Side-chain changes in a minibinder against a putative restriction endonuclease domain

A loop phenylalanine offers a large aromatic surface at the binding site on this target, a putative restriction endonuclease domain-containing protein from Ferroacidibacillus organovorans. The binder is a 93-residue miniprotein. All structures and binding effects described here are computed, and none is measured.

Target sequence: MTYEEYAGLPDDGFRYELVGQQLDVMSPTPSVLHQLVVSAMRDVLLKTCEAEYLIVLSPVDVVFSSRDVRQPDLVMVHRERMGIVHVKGIFGVPDLIVEVLSPGSFERDRKEKWKTYEAYQVPEYWLVDSLNGTVEQYEYTNGQLHLCAVYEAHQPIYSVRLPCVSFTMSSILLTLPKLTE

Starting binder sequence: RRKYKRRKNRRPLTEEEEELFYAFFDAFLQAGQMGDFFEALAEALGEEIDEDVDWEDVLFPPDGEPMNLLEKAEELSPEEFAALQAKFEELLQ

Folding the sequences together gives this model.
């Protein structure tokens, strides 16, 4: 299966990704907690990065090639690179990809996403734990997507590539309403 | 003057031709030259593309289904496919 076949799929109520030409059914609808964390992260990033970056949330197709399409939770594209941003999706490599893990996320799915982002040379990738607020920060350099920092929830997050980034995950988590379990 | 489309005899691409076709799609995507990709494909098919139309509207017509790229490539004879390949190589240099 290739991108145009993927793009022509009928609406059957499921969301899909295209991974090495294989159609991959995405996990069930994200939890309310997941949605609140992603939304709050967008808000803090906008406060300091809006002048320089477009921020887009899932569902959104990021088309890396005819063989690989992902739907990351949050992407940032520098406004000088708006040429990759289209009505139907992002046709190219965002400057930042953020994935927010939910409780019970499968380790294989995490590893497969990381492999895609390395293969397409994503400049910066964040893997966020939605419960404890840890952030693994990956950077593509010297032919590899390597882990360059792990932030605990209280630690300020910095990015050399995106110097406008300045927040803590604890500030986000403290803003969340109480949820009935 | 409006040209009649050449009558299309579709043929399955060879496995090698299909891989090559999508390798060019990927190369043009990575180069940010998708407009050139669709223009060359249309020329090879004897189809008219308005140079003012964005390639997104060619691939995703507002009132229709997304273009089936494989079916379009299947309308090319082996000789037409080879000519398209040569054009793609020229454009990516």
């Amino acid at each position: 299966m290739t991108y145009e076949e993927y793009a022509g799929l009928p609406d059957d109520g499921f969301r899909y990704e295209l991974v090495g030409q294989q159609l991959d059914v995405m996990s069930p609808t994200p939890s309310v907690l997941h949605q609140l964390v992603v939304s709050a992260m967008r808000d803090v990033l906008l406060k300091t990065c809006e002048a320089e970056y477009l921020i887009v949330l899932s569902p959104v197709d990021v088309v890396f090639s005819s063989r690989d399409v992902r739907q990351p939770d949050l992407v940032m594209v520098h406004r000088e690179r708006m040429g990759i941003v289209h009505v139907k999706g992002i046709f190219g490599v965002p400057d930042l990809i953020v994935e927010v893990l939910s409780p019970g996320s499968f380790e294989r799915d995490r590893k497969e996403k990381w492999k895609t982002y390395e293969a397409y040379q994503v400049p910066e990738y964040w893997l966020v734990d939605s419960l404890n607020g840890t952030v693994e920060q990956y950077e593509y350099t010297n032919g590899q997507l390597h882990l360059c920092a792990v932030y605990e929830a209280h630690q300020p997050i910095y990015s050399v590539r995106l110097p406008c980034v300045s927040f803590t995950m604890s500030s986000i988590l403290l803003t969340l309403p109480k949820l009935t379990e | 003057r409006r040209k009649y489309k050449r009558r299309k005899n579709r043929r399955p691409l060879t496995e090698e031709e299909e891989e090559l076709f999508y390798a060019f799609f990927d190369a043009f995507l990575q180069a940010g030259q998708m407009g050139d990709f669709f223009e060359a494909l249309a020329e090879a098919l004897g189809e008219e593309i308005d140079e003012d139309v964005d390639w997104e509207d060619v691939l995703f017509p507002p009132d229709g289904e997304p273009m089936n790229l494989l079916e379009k490539a299947e309308e090319l004879s082996p000789e037409e496919f080879a000519a398209l390949q040569a054009k793609f190589e020229e454009l990516l240099q």

In the starting model, that phenylalanine, target F91, lies against binder L29 and W55. The binder's first helix also places Y22, F25 and D26 around target S66, while binder W55 and E56 meet target H86. Binder F60 and L69 reach the target's N-terminal helix. Each design is built on the running best, initially the starting binder, and compared with it.

The first design carries F25Y, and predicted binding is reduced. F25, in the binder's first helix, packs against target S66, whereas the tyrosine variant has no reliably modelled pose. The added hydroxyl may be hard to accommodate there.

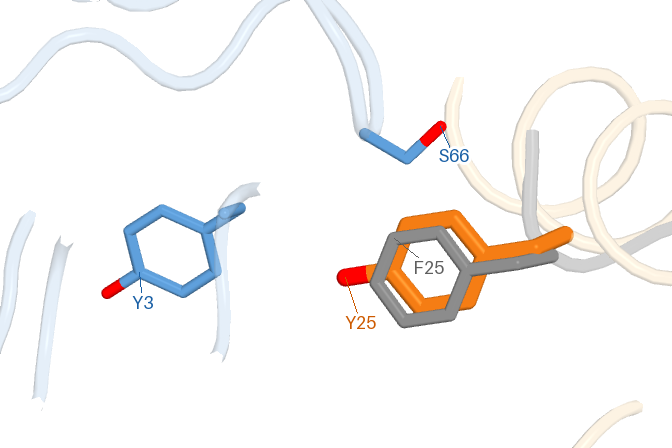
F25Y is shown near target Y3 and S66, with the old side chain in gray, the new one in orange and target residues in blue. These views use one predicted model apiece and draw its polar contacts as dashes; the text goes by what most predictions agree on, which may be fewer bonds.

F60D is expected to reduce affinity. The phenylalanine extends from a binder loop onto target Y3, A7 and K88, and with aspartate the binder's placement becomes uncertain. A short, charged group probably cannot replace a ring on this surface, even with a lysine nearby.

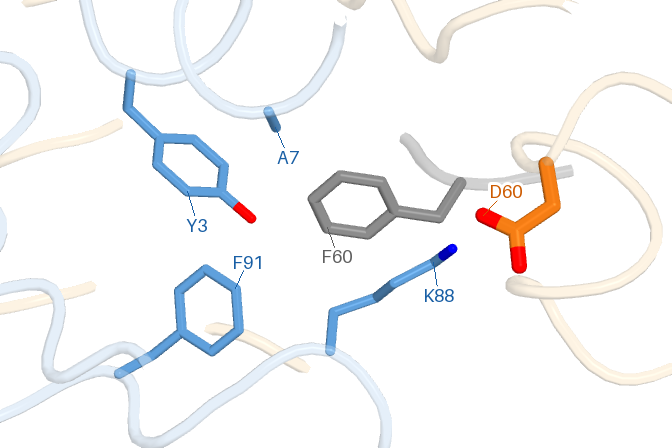
F60D is shown with target Y3, A7, K88 and F91.

With E19R, predicted binding is reduced. E19, in the first helix, only grazes target R67, and the variant cannot be positioned with confidence. Repulsion between two arginines is a plausible cause, although the original contact is too slight to establish it.

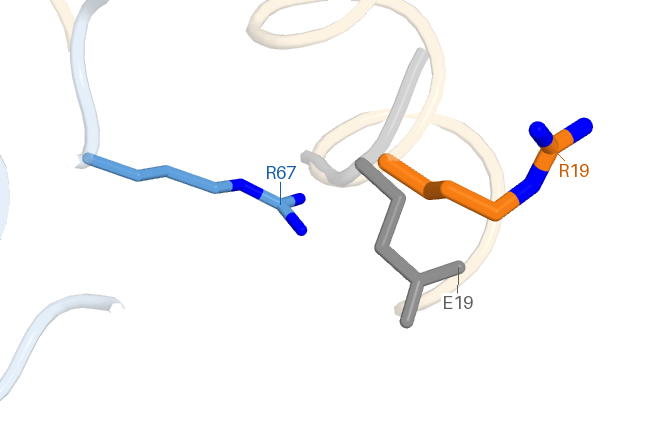
E19R, laid onto the earlier design's pose, is shown beside target R67.

E19D+N68L is also expected to reduce affinity. Binder E19 and loop residue N68 make only marginal contact with target R67 and E4, respectively, and the variant yields no dependable complex. Such light contacts do not explain the loss, and neither change can be singled out.

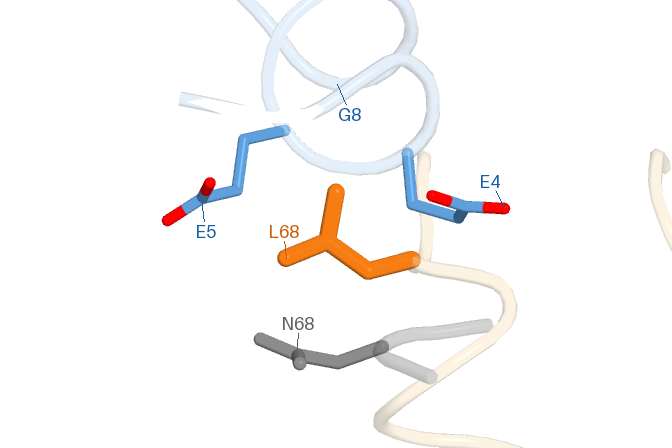
N68L is shown with target E4, E5 and G8.

For L29D, predicted binding is sharply reduced. The leucine, in the first helix, rests on target F91, and no convincing pose is found with aspartate. Burying a carboxylate against an aromatic ring would cost hydration without supplying a polar partner, which may account for the result.

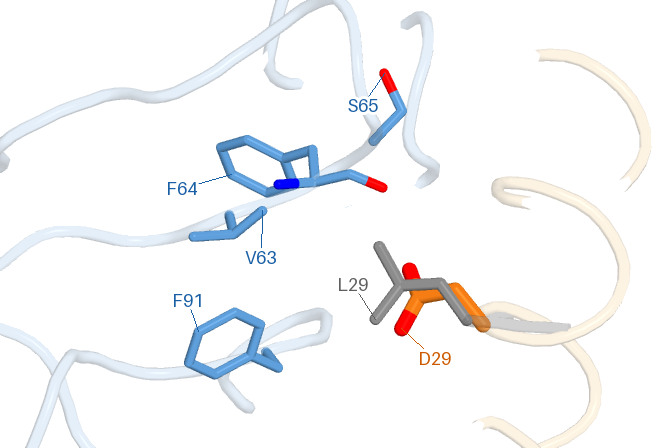
L29D, laid onto the earlier design's pose, is shown with target V63, F64, S65 and F91.

L29F is expected to reduce affinity greatly. Phenylalanine keeps the nonpolar character of the leucine that meets target F91, yet the binding mode is again unresolved. Taken with L29D, this suggests that the position requires the right size and shape as well as hydrophobicity.

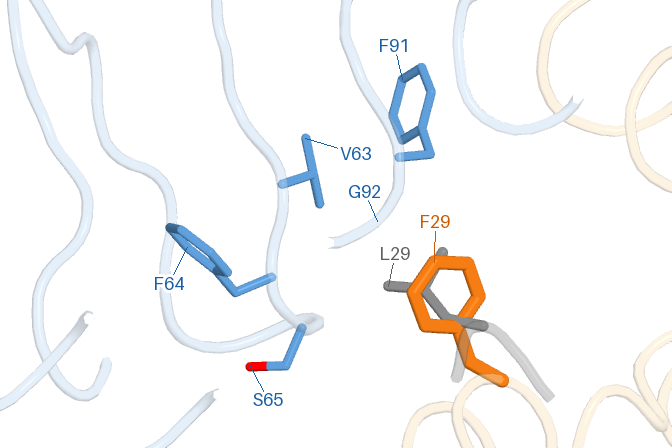
L29F is shown with target V63, F64, S65, F91 and G92.

F60V gives a large reduction in predicted binding. Without the ring that spans target Y3, A7 and K88, the model settles on no trustworthy arrangement. Valine and aspartate differ in polarity but are both short, so reach from this loop appears to matter.

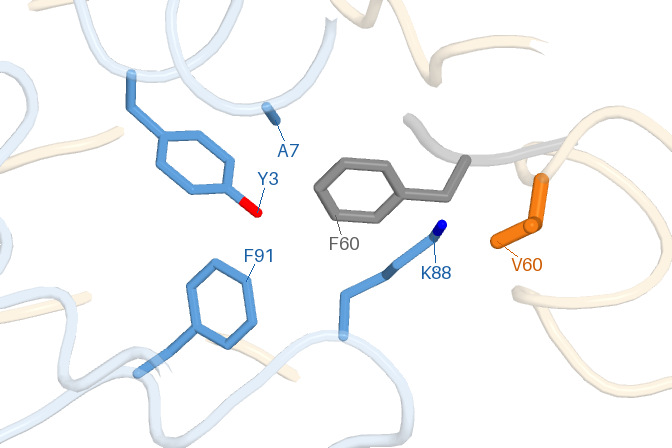
F60V is shown with target Y3, A7, K88 and F91.

With D26R, predicted binding is strongly reduced. D26, in the first helix, packs against target S65 and hydrogen-bonds to both the backbone and side chain of S66. The arginine variant has no well-defined pose, probably because a long, positive side chain cannot accept those bonds as a compact carboxylate does.

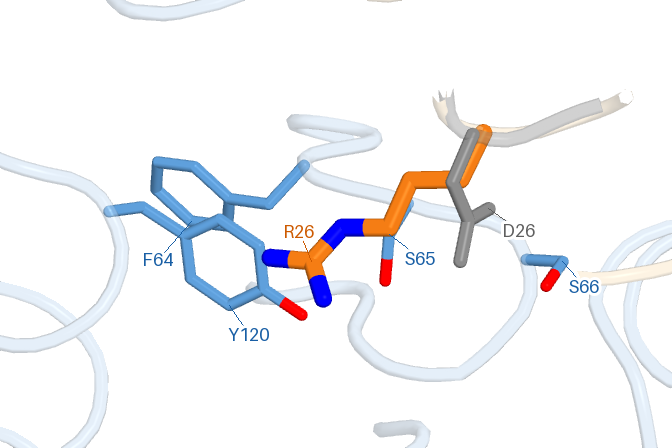
D26R, laid onto the earlier design's pose, is shown with target F64, S65, S66 and Y120.

E56Y+M67L is expected to enhance affinity. In the binder's third helix, E56 packs against and hydrogen-bonds to target H86. Y56 gives up that bond but packs against H86, K88 and F91 and bonds to the K88 backbone. In the binder's loop, M67 brushes target E4, while L67 makes no persistent contact. The tyrosine's broader footprint is the likelier source of the gain, though the changes are not tested separately. Both are carried forward in the new running best.

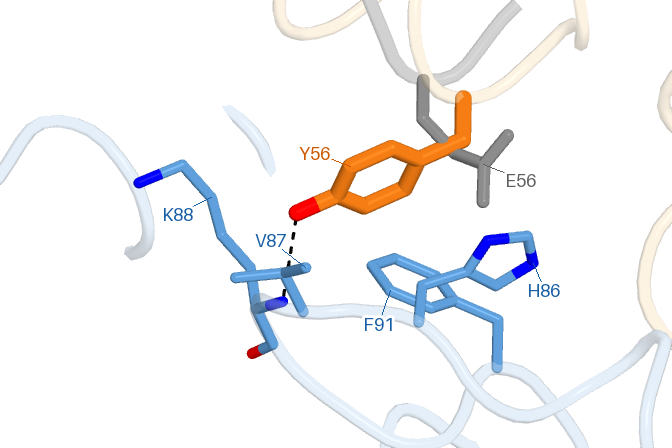
E56Y is shown with target H86, V87, K88 and F91.

For L59K+F60D, predicted binding is greatly reduced. In the running best, binder L59, in the third helix, scarcely reaches target Y3, while F60 covers Y3, A7, K88 and F91. The variant cannot be placed reliably. Loss of the ring fits the earlier F60D result, but the lysine may contribute too.

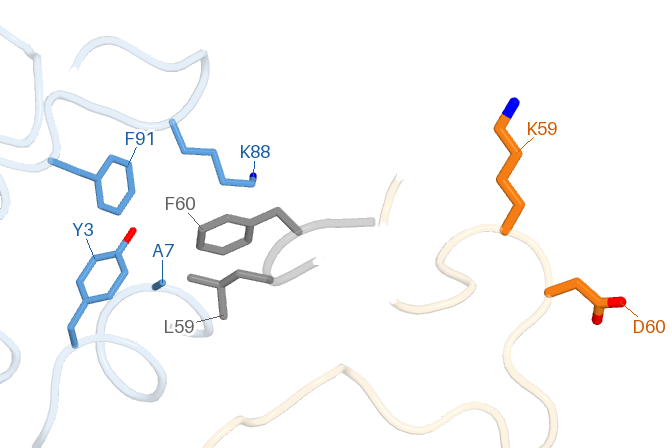
L59K+F60D, laid onto the earlier design's pose, is shown with target Y3, A7, K88 and F91.

F25Y+N68E is expected to reduce affinity. Binder Y25 packs against target S66 just as F25 does, and position 68 has no lasting target contact as either asparagine or glutamate. The contacts offer no explanation for the decline.

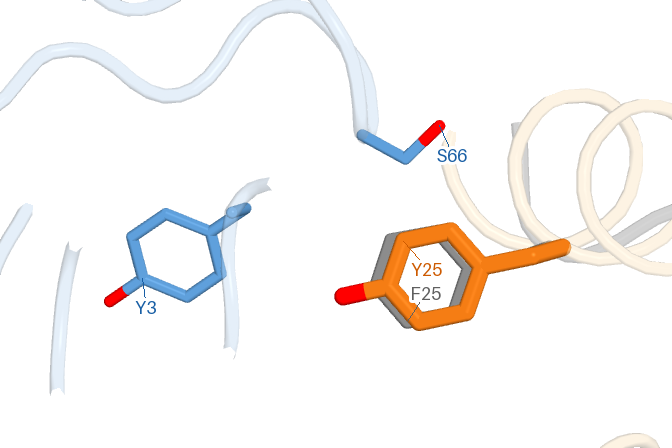
F25Y is shown with target Y3 and S66.

When F25Y is made alone on the running best, predicted binding is again reduced. The contact with target S66 persists, and the hydroxyl gains no hydrogen bond to the target. Tyrosine is thus disfavored in both backgrounds, possibly because its polar tip goes unsatisfied.

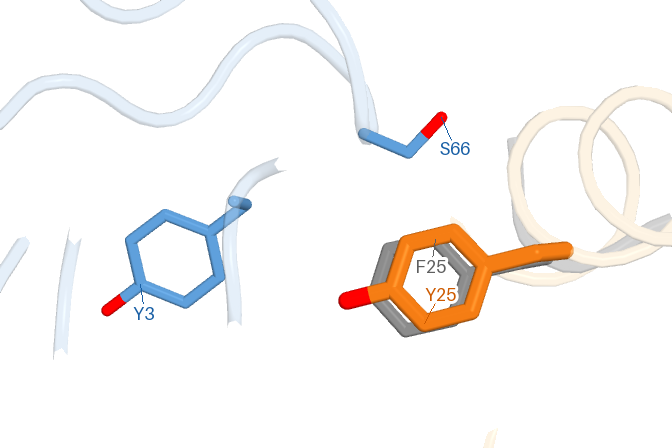
F25Y is shown beside target Y3 and S66.

With Y22W, predicted binding is improved. Both rings pack from the first helix against target T2, E4 and S66, but tryptophan loses the tyrosine's hydrogen bond to E4. Elsewhere, binder D26 gains packing against S66, and the backbones of binder L69 and L70 now hydrogen-bond to E4, replacing the packing of L69 against it. The larger ring may seat the binder so that E4 finds these new partners. Y22W joins the running best.

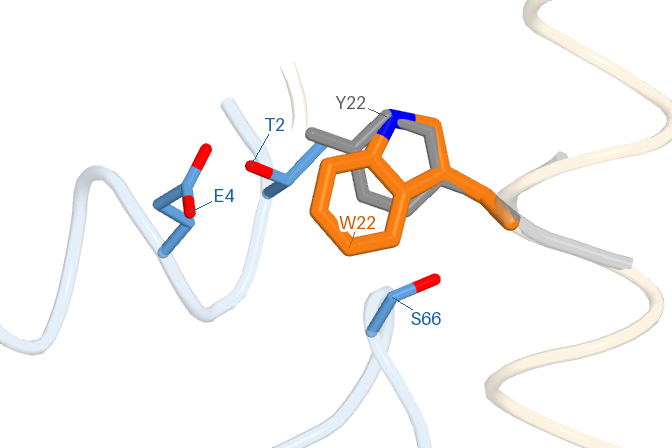
Y22W is shown with target T2, E4 and S66.

L70I is expected to reduce affinity. This residue, in the binder's fourth helix, bonds to target E4 through its backbone both before and after the change, so the contacts do not account for the loss. Isoleucine's branching near the backbone may suit the helix less well.

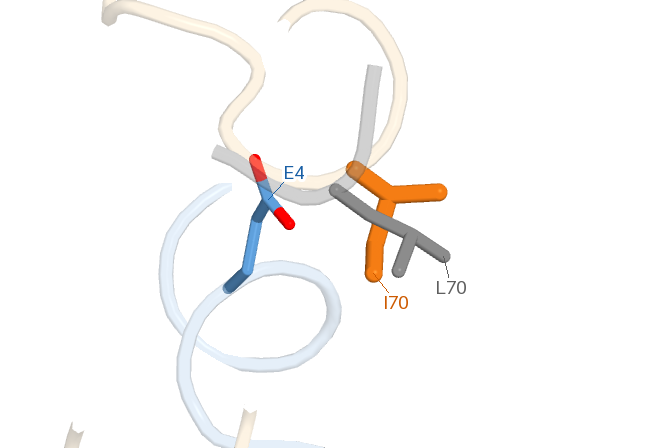
L70I is shown with target E4.

For D26L, predicted binding is sharply reduced. Leucine resembles aspartate in shape, but its side chain cannot form the hydrogen bonds to target S66, and the pose becomes uncertain. Together with D26R, this points to a need for a short hydrogen-bond acceptor.

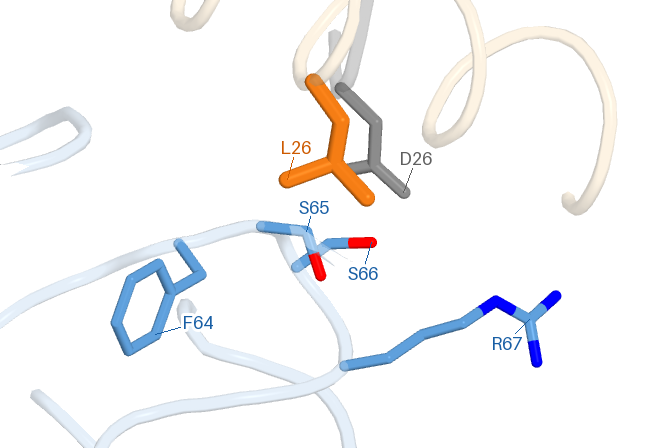
D26L, laid onto the earlier design's pose, is shown with target F64, S65, S66 and R67.

F60Y is expected to enhance affinity. Binder F60 packs against target Y3, A7, K88 and F91, whereas Y60 keeps only the K88 packing and forms a hydrogen bond to Y3. Tyrosine preserves the reach that aspartate and valine lack, and the new bond apparently outweighs the lost packing. The running best now includes F60Y.

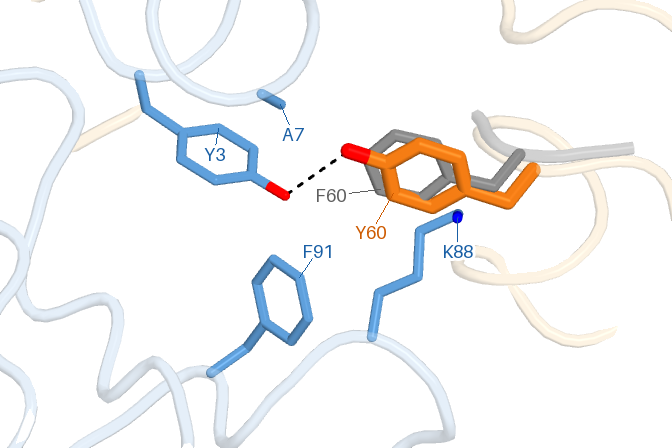
F60Y is shown with target Y3, A7, K88 and F91.

With W55M, predicted binding is greatly reduced. The tryptophan, in the third helix, lies against both target H86 and F91, and the methionine variant has no credible binding mode. A slender, flexible chain probably cannot cover two rings as the broad indole does.

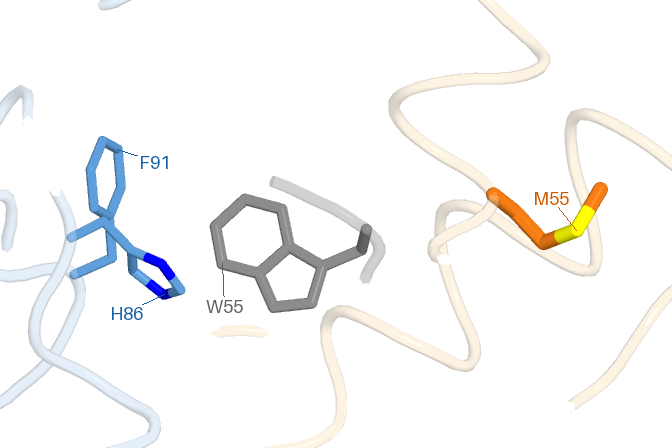
W55M, laid onto the earlier design's pose, is shown with target H86 and F91.

Y56D+L59P is expected to reduce affinity severely. Binder Y56 packs against target H86, K88 and F91 and bonds to the K88 backbone, while L59 has no stable target contact. The variant's placement is unresolved. Aspartate removes the ring and proline may distort the third helix, so either change could be responsible.

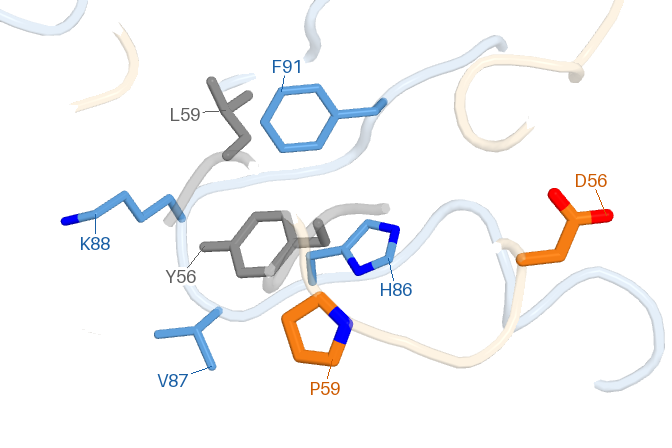
Y56D+L59P, laid onto the earlier design's pose, is shown with target H86, V87, K88 and F91.

The best design overall carries Y22W+E56Y+F60Y+M67L. Its predicted binding is much improved over the start, and its interface is modelled with confidence. In this model, binder D26 also forms a salt bridge with target R67, L29 packs against V63 and S65 as well as F91, and Q30 rests on Y120.

Final binder sequence: RRKYKRRKNRRPLTEEEEELFWAFFDAFLQAGQMGDFFEALAEALGEEIDEDVDWYDVLYPPDGEPLNLLEKAEELSPEEFAALQAKFEELLQ

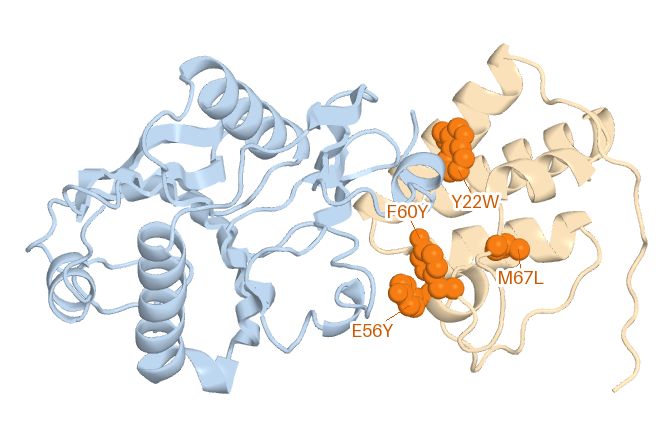
The whole final complex is shown with the target in pale blue, the binder in pale orange and the side chains that differ from the start as orange spheres.

For this target, the predictions favor aromatic side chains arranged around a compact polar anchor. The anchor is binder D26, whose carboxylate engages target S66 and R67. Beside it, tryptophan is preferred at binder position 22 and phenylalanine at 25, while the backbone at 69 and 70 bonds to target E4. Target F91 and its neighbors are best served by leucine at binder position 29, tryptophan at 55 and tyrosine at 56, the last supported only alongside M67L. Tyrosine at binder position 60 reaches target K88 and bonds to Y3.

The predictions argue against replacing D26 with a nonpolar or positive residue, putting charge or extra bulk at position 29, and removing the rings at 55 or 60. They also disfavor tyrosine at 25, arginine at 19 and isoleucine at 70. An added hydroxyl is favored at 60, where it finds a partner on the target, but not at 25, where it finds none.